The target is a carboxymuconolactone decarboxylase-like domain-containing protein from the bacterial phylum Pseudomonadota. The site is formed mostly by helices, along with some loops, and mixes aromatic side chains with polar and positively charged ones. The binder is a helical minibinder of 78 residues.

Target sequence: MTTLPAIRLKPLVWHPHLPPVELAEATDRQLQAMRVTPSAKKVSPYVRTLAHDPDSYVARTELFNAIMYVRDGLPRADRELGALAASTVNGCRYCAVVHARQHANLSQSDHVVSALMLDRPDALSSRDRAIYEFGQALSVTPSRAGPDHIAALKANGLSDIEIIDLIHAIAIFGWANRLMHPLGHSEPAISTREKP

Starting binder: QINIKDPEFLEEQKDYLEELLEMAEDAGNEENAETVQKLINKIEMFLDNNAMGFKVYEEDVEETLKKIYKIAKKVLSQ

Backbone model:
């Protein structure tokens, strides 16, 4: 019995609207913040754009590591699903593609991404749907997250600490999406035969 | 010394894996093709993290490189 076709998303390319820091002209503080040498050849334009303010970039990196890359608590795949929900609501296509691809790799499954791309949230497990719907509800302004969302997360086995982890993952991408979205645009990985 | 987390190095690994994928598909070896595709996806995950300025753990890259070495031997001898 076949449920869904597998969909694998391709990476997007992000292009800045503001001139990014050029490594040959970067200050010592900017190089330190980006953790690169002047001879580095491929530092992303997003990182180089954020490096215009190296102090905020350092603080951002520390916070992202604490929220998204701790080994304890909510599994990373669930945090990425929350981040995907936030990115979708906030209209950051580049971020949504990144988080979808991270989720597919961490879960070793294309099922969740395929269900979402095919507009089949009914094909999600109860747990994945609870996480995704909570991420959507929390991300709208004003937030529509409420007691029923928390109850659904608990019914699907998330502890109070894991729910707090999920809230942080969703919230930090509310900030990150708004930082990235106005600073540039994504270019789809589409053939030249598709009209502009 | 090579910095295995550098995007240029990781993109070279991806290019190599894409060649292995073509060989496995041409041979009709679906098991090898699936293994190679999973490794391509893993390299792309590291590249996505680099592009966002997120952490890439060296030990995760090292583990992936070992798997690339192993699958390359199987594909080249199939």
């Amino acid at each position: 019995m076949t449920t869904l076709p597998a969909i694998r998303l391709k990476p997007l390319v992000w292009h800045p609207h503001l001139p990014p820091v050029e490594l040959a002209e970067a200050t010592d503080r900017q190089l330190q913040a980006m953790r690169v040498t002047p001879s580095a050849k491929k530092v992303s334009p997003y990182v180089r754009t954020l490096a215009h303010d190296p102090d905020s970039y350092v603080a951002r990196t520390e916070l992202f590591n604490a929220i998204m890359y701790v080994r304890d608590g909510l599994p990373r795949a669930d945090r990425e699903l929350g981040a995907l929900a936030a990115s979708t609501v906030n209209g950051c296509r580049y971020c949504a593609v990144v988080h979808a691809r991270q989720h597919a790799n961490l879960s070793q499954s294309d099922h969740v991404v395929s269900a979402l791309m095919l507009d089949r949230p009914d094909a999600l497990s109860s747990r994945d749907r609870a996480i995704y719907e909570f991420g959507q509800a929390l991300s709208v302004t004003p937030s529509r997250a409420g007691p029923d969302h928390i109850a659904a997360l608990k019914a699907n086995g998330l502890s109070d600490i894991e729910i707090i982890d999920l809230i942080h993952a969703i919230a930090i991408f509310g900030w990150a999406n708004r930082l990235m979205h106005p600073l540039g645009h994504s270019e789809p990985a589409i053939s030249t035969r598709e009209k502009p | 010394q090579i910095n295995i987390k550098d995007p240029e190095f990781l993109e070279e690994q991806k290019d190599y894996l894409e060649e292995l994928l073509e060989m496995a598909e041409d041979a009709g070896n679906e098991e090898n093709a699936e293994t190679v595709q999973k490794l391509i996806n893993k390299i792309e995950m590291f590249l996505d993290n680099n592009a966002m300025g997120f952490k890439v753990y060296e030990e995760d890259v090292e583990e992936t490189l070992k798997k690339i070495y192993k699958i390359a031997k199987k594909v080249l001898s199939q």

At the outset, the binder's second helix runs past target Arg101, Gln102 and Asn105. The loop after it meets target Arg60, Phe64, Asn65 and Tyr69, and the third helix forms a salt bridge with target Arg71. Each step edits the best design so far, called the parent. All structures and binding effects here come from computation, not measurement.

## Step 1: Gly53→Trp

Would Gly53→Trp make the binder better? Probably not; it looks far worse. In the parent, this loop glycine makes a backbone hydrogen bond to target Arg60. With tryptophan, the binder cannot be placed reliably on the target. The loop may need the backbone freedom of glycine, or there may be no room for a bulky ring.

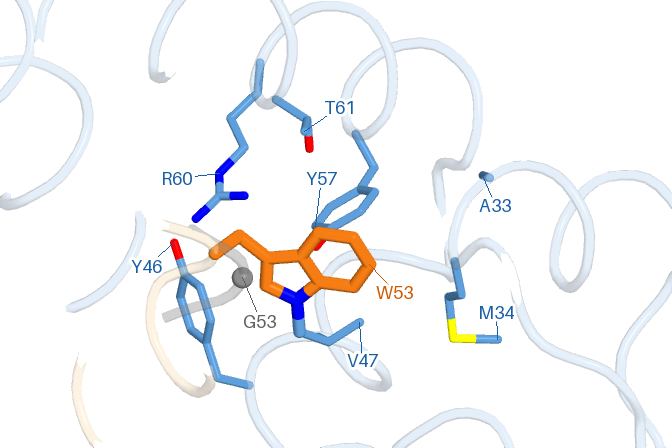
Gly53→Trp, with the old residue in gray, the new one in orange and target residues, including Tyr57, Arg60 and Thr61, in blue. These views use one predicted model apiece and draw its polar contacts as dashes; some don't hold up in repeat predictions, and the text doesn't count them.

## Step 2: Lys55→Met

How does the Lys55→Met variant bind compared with the parent? It is predicted to bind more tightly, and it becomes the new parent. Both side chains rest against target Asn65 from the binder's loop, so the contacts alone do not explain the gain. One possibility is that an uncharged chain is easier to accommodate than lysine on this arginine-rich surface.

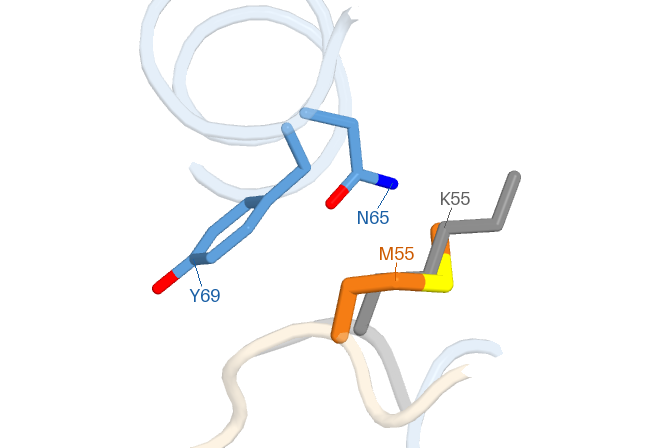
Lys55→Met beside target Asn65 and Tyr69.

## Step 3: Asn50→Ser

Is the Asn50→Ser variant a poorer binder than the parent? No, it is predicted to be equivalent, and the parent stays. Either residue at this second-helix position only grazes target Ser44 and Val47. Elsewhere, binder Glu8 and Glu22 pick up contacts with target Lys41 and Arg193, respectively, to no evident benefit.

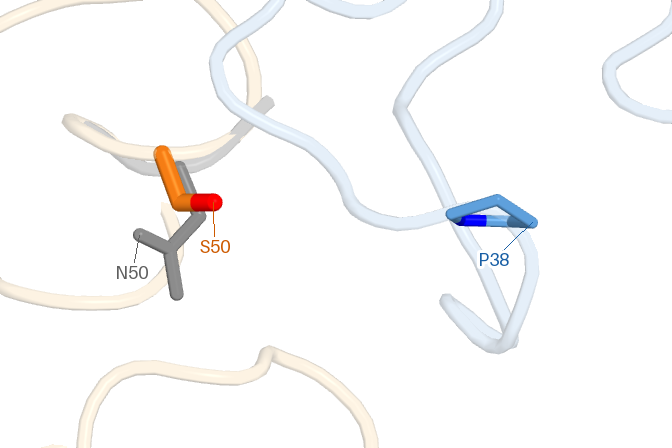
Asn50→Ser with target Pro38.

## Step 4: Glu11→Val and Glu59→Lys

Are Glu11→Val and Glu59→Lys together harmful or helpful to the complex? Harmful, by the prediction, so neither is kept. In the first helix, position 11 goes from no lasting contact to brushing target Lys42. In the third, Glu59 forms a salt bridge with target Arg71, which lysine cannot replace.

That charge reversal is the likelier culprit, though the paired edits leave it unproven. Binder Glu18 also loses its hydrogen bond to target Thr192, and binder Asp48 its contact with target Val98.

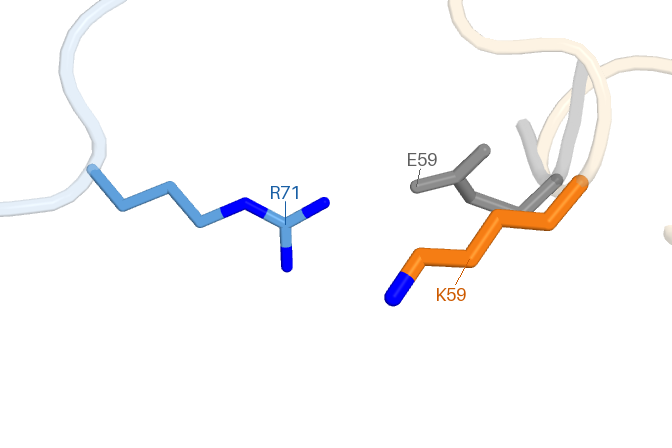
Glu59→Lys with target Arg71.

## Step 5: Asp15→Leu

Would Asp15→Leu improve the binder? Probably not; it looks unchanged, and the edit is set aside. Asp15, in the first helix, lies against target Thr192, whereas leucine finds no steady partner. Binder Glu8 gains contact with target Lys41, while binder Glu44 stops packing against target Arg101. The contact at position 15 seems dispensable.

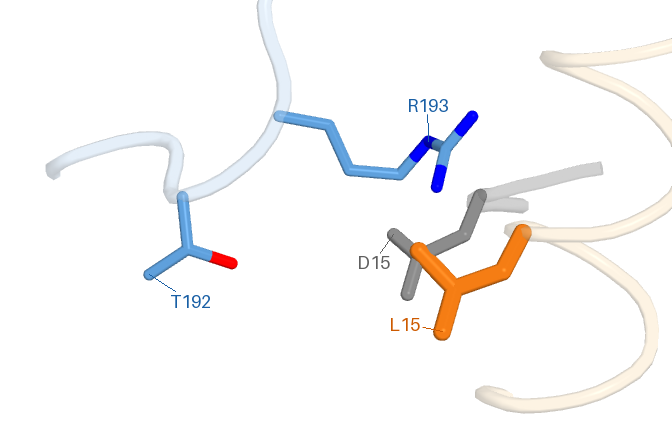
Asp15→Leu with target Thr192 and Arg193.

## Step 6: Met55→Ile

How does binding with Met55→Ile compare with the parent's? It is computed to be about the same, so methionine stays. Isoleucine still sits against target Asn65, adds a backbone hydrogen bond to it and reaches target Tyr69, which also gains a hydrogen bond from binder Asn49. Added contacts do not always mean a better design, and either of these medium-sized nonpolar side chains appears to serve.

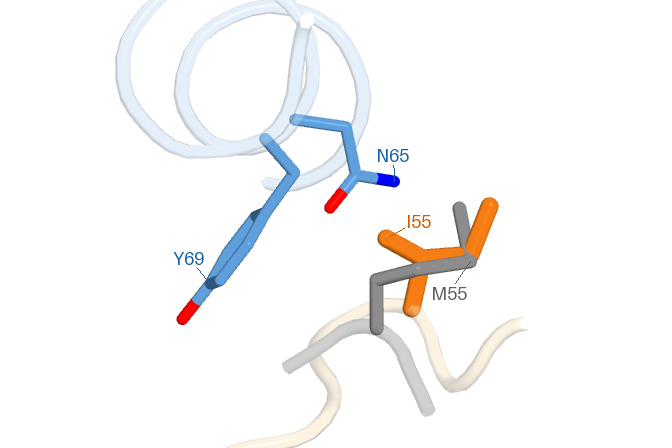
Met55→Ile beside target Asn65 and Tyr69.

## Step 7: Ala51→Pro

Does Ala51→Pro give a poorer binder than the parent? Yes, a far poorer one in the prediction, and it is dropped. Ala51, near the end of the second helix, makes a backbone hydrogen bond to target Ser44. The proline variant yields no trustworthy bound arrangement. Proline lacks a backbone amide hydrogen and restricts the chain's shape, so it plausibly disrupts that bond, the helix or both.

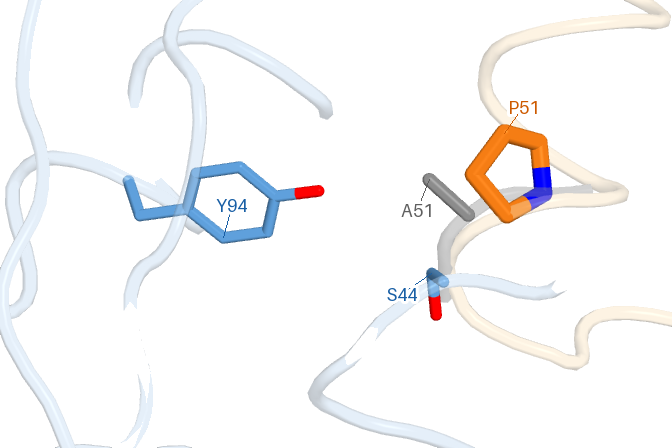
Ala51→Pro with target Ser44 and Tyr94.

## Step 8: Glu18→Lys

Does Glu18→Lys harm or help the complex? Neither; the modelled effect is roughly neutral, and the parent stands. Glu18, in the first helix, hydrogen-bonds to target Thr192 and leans on target Arg193, while lysine holds on to neither. Packing by binder Glu44 and Asp48 against target Arg101 and Val98 also lapses. Tolerating a charge reversal suggests that position 18 contributes little.

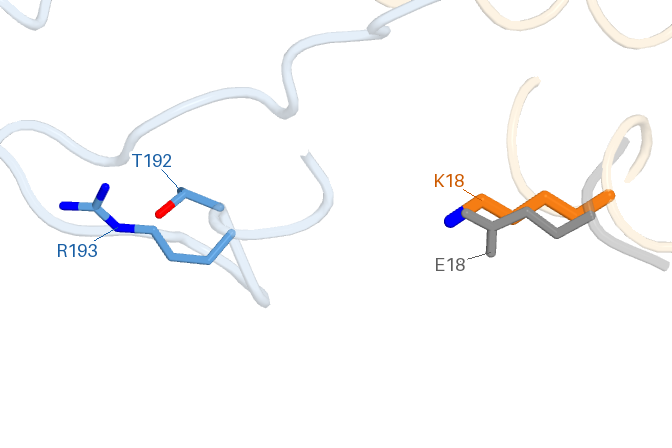
Glu18→Lys with target Thr192 and Arg193.

## Step 9: Phe54→Val

Would Phe54→Val make for a better binder? Probably not; it looks much the same and is not adopted. The loop's phenylalanine nestles among target Arg60, Phe64, Tyr69 and Phe173. The smaller valine keeps only Phe64 and Tyr69, while binder Pro7 gains contact with target Lys42. A large hydrophobic ring is apparently not essential here.

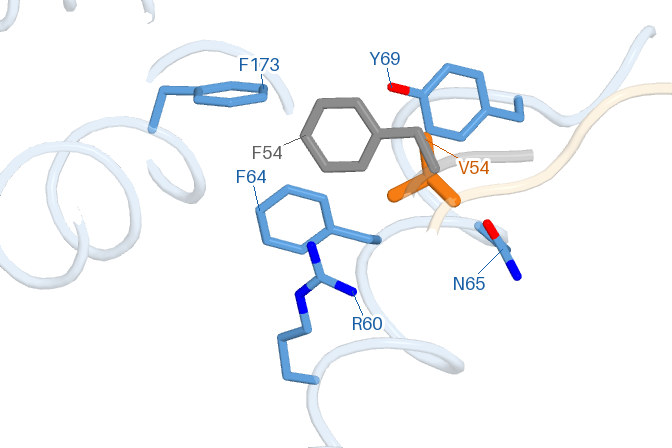
Phe54→Val with target Arg60, Phe64, Tyr69 and Phe173.

## Step 10: Asn50→Leu

How well does the Asn50→Leu variant bind relative to the parent? It is expected to bind about equally, so asparagine remains. Leucine extends the faint contact with target Ser44 and Val47 to target Val36, Thr37 and Pro38. Binder Asn3 and Pro7 also settle against that stretch, while binder Asp48 slips off target Val98. With serine and leucine both neutral, position 50 looks permissive.

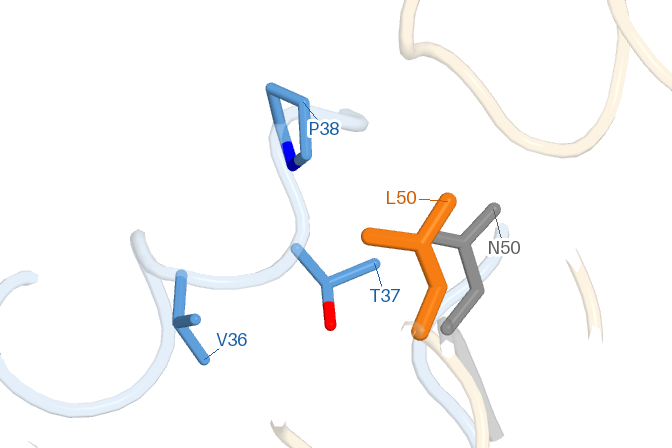
Asn50→Leu near target Val36, Thr37 and Pro38.

## Step 11: Asp15→Asn and Glu59→Asp

Is the variant with Asp15→Asn and Glu59→Asp a poorer binder? No, its predicted binding matches the parent's, and the pair is left behind. Asn15 only skims target Thr192, where aspartate packs against it, and binder Asp48 loses touch with target Val98. Asp59, though shorter than glutamate, preserves the salt bridge to target Arg71. Alongside step 4, this suggests that charge matters more than length at position 59.

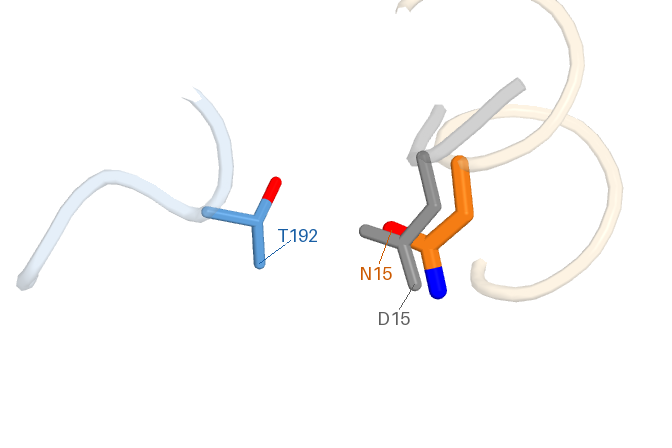
Asp15→Asn with target Thr192.

## Step 12: Asp48→Glu

Is Asp48→Glu harmful or helpful? Neither, according to the prediction, so the parent is unchanged. Both acids form a salt bridge from the second helix to target Arg101. Glutamate trades contact with target Val98 for packing against Arg101 and a hydrogen bond to target Gln102. Meanwhile, binder Glu44 stops packing against Arg101, and binder Glu8 engages target Lys41 and Lys42. The preserved charge pair may be what counts.

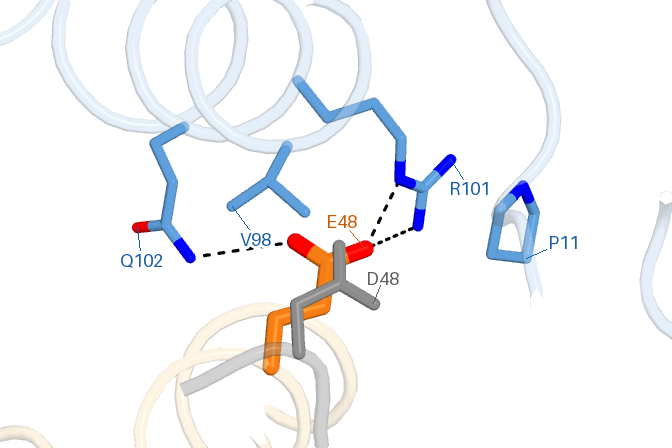
Asp48→Glu with target Pro11, Val98, Arg101 and Gln102.

## Step 13: Asn49→Gln and Glu59→Asp

Would Asn49→Gln with Glu59→Asp make the binder better? Probably, yes, and both edits pass into the new parent. In the second helix, Asn49 hydrogen-bonds to target Gln102. The longer glutamine instead lies against target Tyr69 and hydrogen-bonds to target Arg76. Asp59 keeps the bridge to target Arg71, while binder Glu18 loses its bond to target Thr192.

Since Glu59→Asp is part of a neutral pair in step 11, glutamine's reach is the more plausible source of the gain, but neither edit is tested alone.

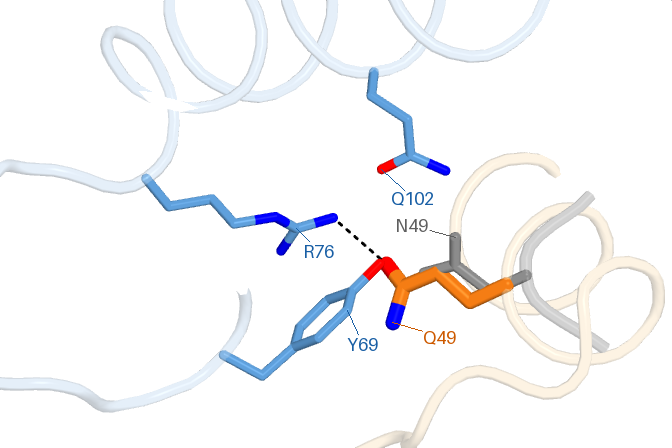
Asn49→Gln with target Tyr69, Arg76 and Gln102.

## Step 14: Ile40→Glu

How does the Ile40→Glu variant compare with the parent? Its modelled binding is about the same, and the edit is not retained. Neither residue at this second-helix position makes a persistent contact with the target, although binder Asp6 now touches target Ala40. An extra negative charge seems to offer little without a partner.

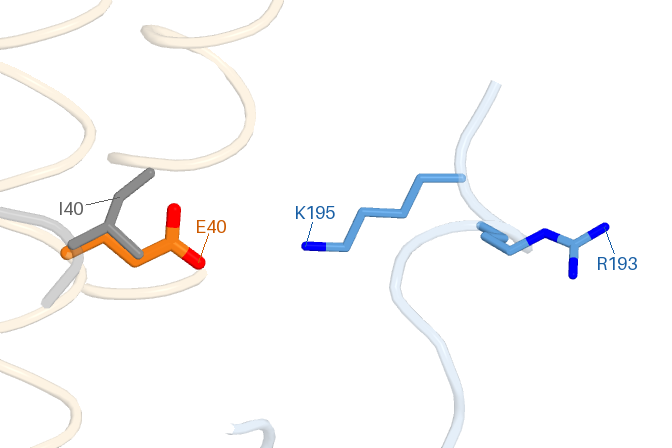
Ile40→Glu with target Arg193 and Lys195.

## Step 15: Met52→Arg

Is the Met52→Arg variant a poorer binder than the parent? Yes, it is predicted to be, so methionine stays. At the end of the second helix, Met52 tucks against target Tyr94 and Met180 and makes a backbone hydrogen bond to target Arg60. Arginine keeps that bond, shifts onto target Tyr46 and Val98 and hydrogen-bonds to target Tyr69, but it also brings its positive charge close to target Arg76.

Repulsion probably outweighs the new contacts. The adjoining binder loop suffers too: Gly53 loses its bond to target Arg60, and Phe54 its contact with target Phe173.

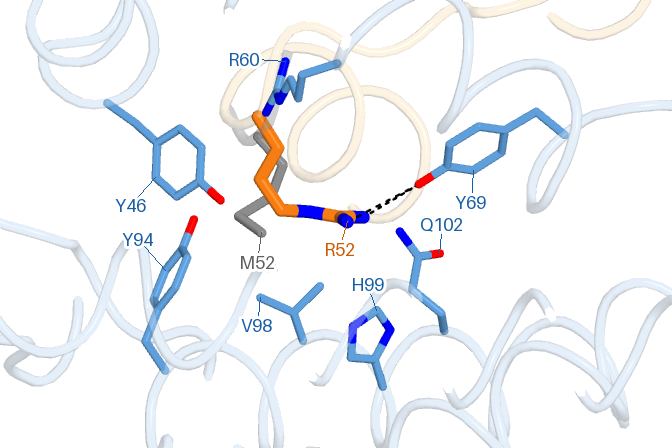
Met52→Arg among target residues including Tyr46, Arg60, Tyr69, Tyr94 and Val98.

## Step 16: Asp15→Glu and Met55→Tyr

Do Asp15→Glu and Met55→Tyr together harm or help the complex? They are computed to harm it, and both are discarded. Position 15 loses only a glancing contact with target Glu194. In this parent, Met55 packs against target Asn65 and Tyr69 and makes a backbone hydrogen bond to Asn65; tyrosine retains just the Asn65 packing.

Nearby, binder Gln49 shifts its packing from target Tyr69 to Gln102, binder Phe54 leaves target Arg60, and binder Met52 gains target Val98. Given the earlier tolerance at position 15, a bulky ring unsettling the loop is the likelier cause, though it is not isolated.

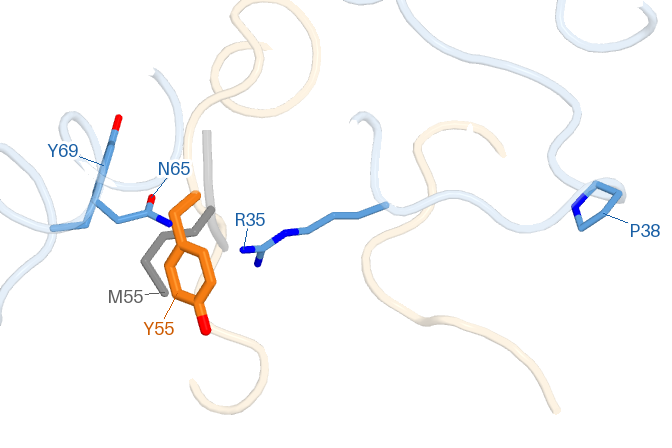
Met55→Tyr with target Arg35, Pro38, Asn65 and Tyr69.

## Step 17: Phe54→His

Would Phe54→His improve the binder? Probably, yes, and the edit is kept. Like phenylalanine, histidine packs against target Phe64 and Tyr69. It gives up packing with target Arg60 and Phe173 but forms hydrogen bonds to Arg60 and Tyr69. Binder Met52 also moves from target Tyr94 and Met180 to Val98. Since valine merely matches phenylalanine, the gain plausibly comes from a ring that can both pack and hydrogen-bond.

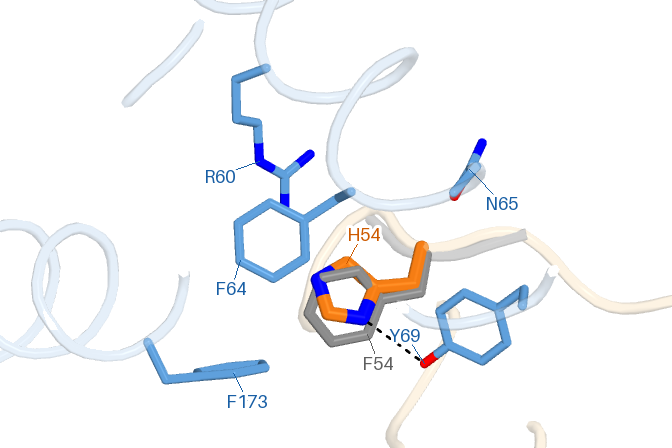
Phe54→His with target Arg60, Phe64, Tyr69 and Phe173.

## What this target wants

The best design combines Asn49→Gln, Phe54→His, Lys55→Met and Glu59→Asp. It is predicted to be far better than the starting binder, and its interface is modelled with confidence.

Final binder: QINIKDPEFLEEQKDYLEELLEMAEDAGNEENAETVQKLINKIEMFLDQNAMGHMVYEDDVEETLKKIYKIAKKVLSQ

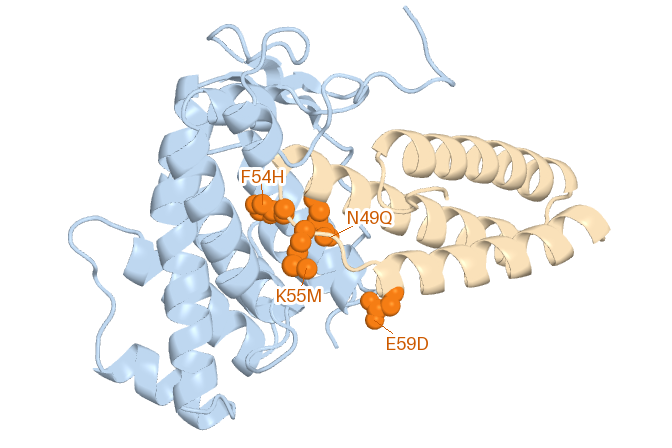
The whole final complex, with the target in pale blue, the binder in pale orange and side chains that differ from the start as orange spheres.

The predictions place the heart of the interface at the end of the binder's second helix and the loop that follows. They favor keeping Ala51 and Gly53, whose backbones bond to target Ser44 and Arg60, and an uncharged methionine at 52. Around target Tyr69, they favor histidine at 54, a medium-sized nonpolar residue such as methionine or isoleucine at 55, and probably glutamine at 49, long enough to reach target Arg76.

On either side, the favored design pairs acids with arginines: binder Glu44 and Asp48 with target Arg101, and binder Asp59 and Asp60 with target Arg71. Either acid appears to work at 48 and 59, while 44 and 60 are untested. Binder positions 15, 18, 40 and 50 tolerate the single edits tried without gaining from them.

The predictions argue most strongly against proline at 51 and tryptophan at 53. They also disfavor arginine at 52 and, on the less certain evidence of paired edits, lysine at 59 and tyrosine at 55. Overall, they favor a compact loop that combines packing with hydrogen bonds, with positive charge kept away from the target's arginines.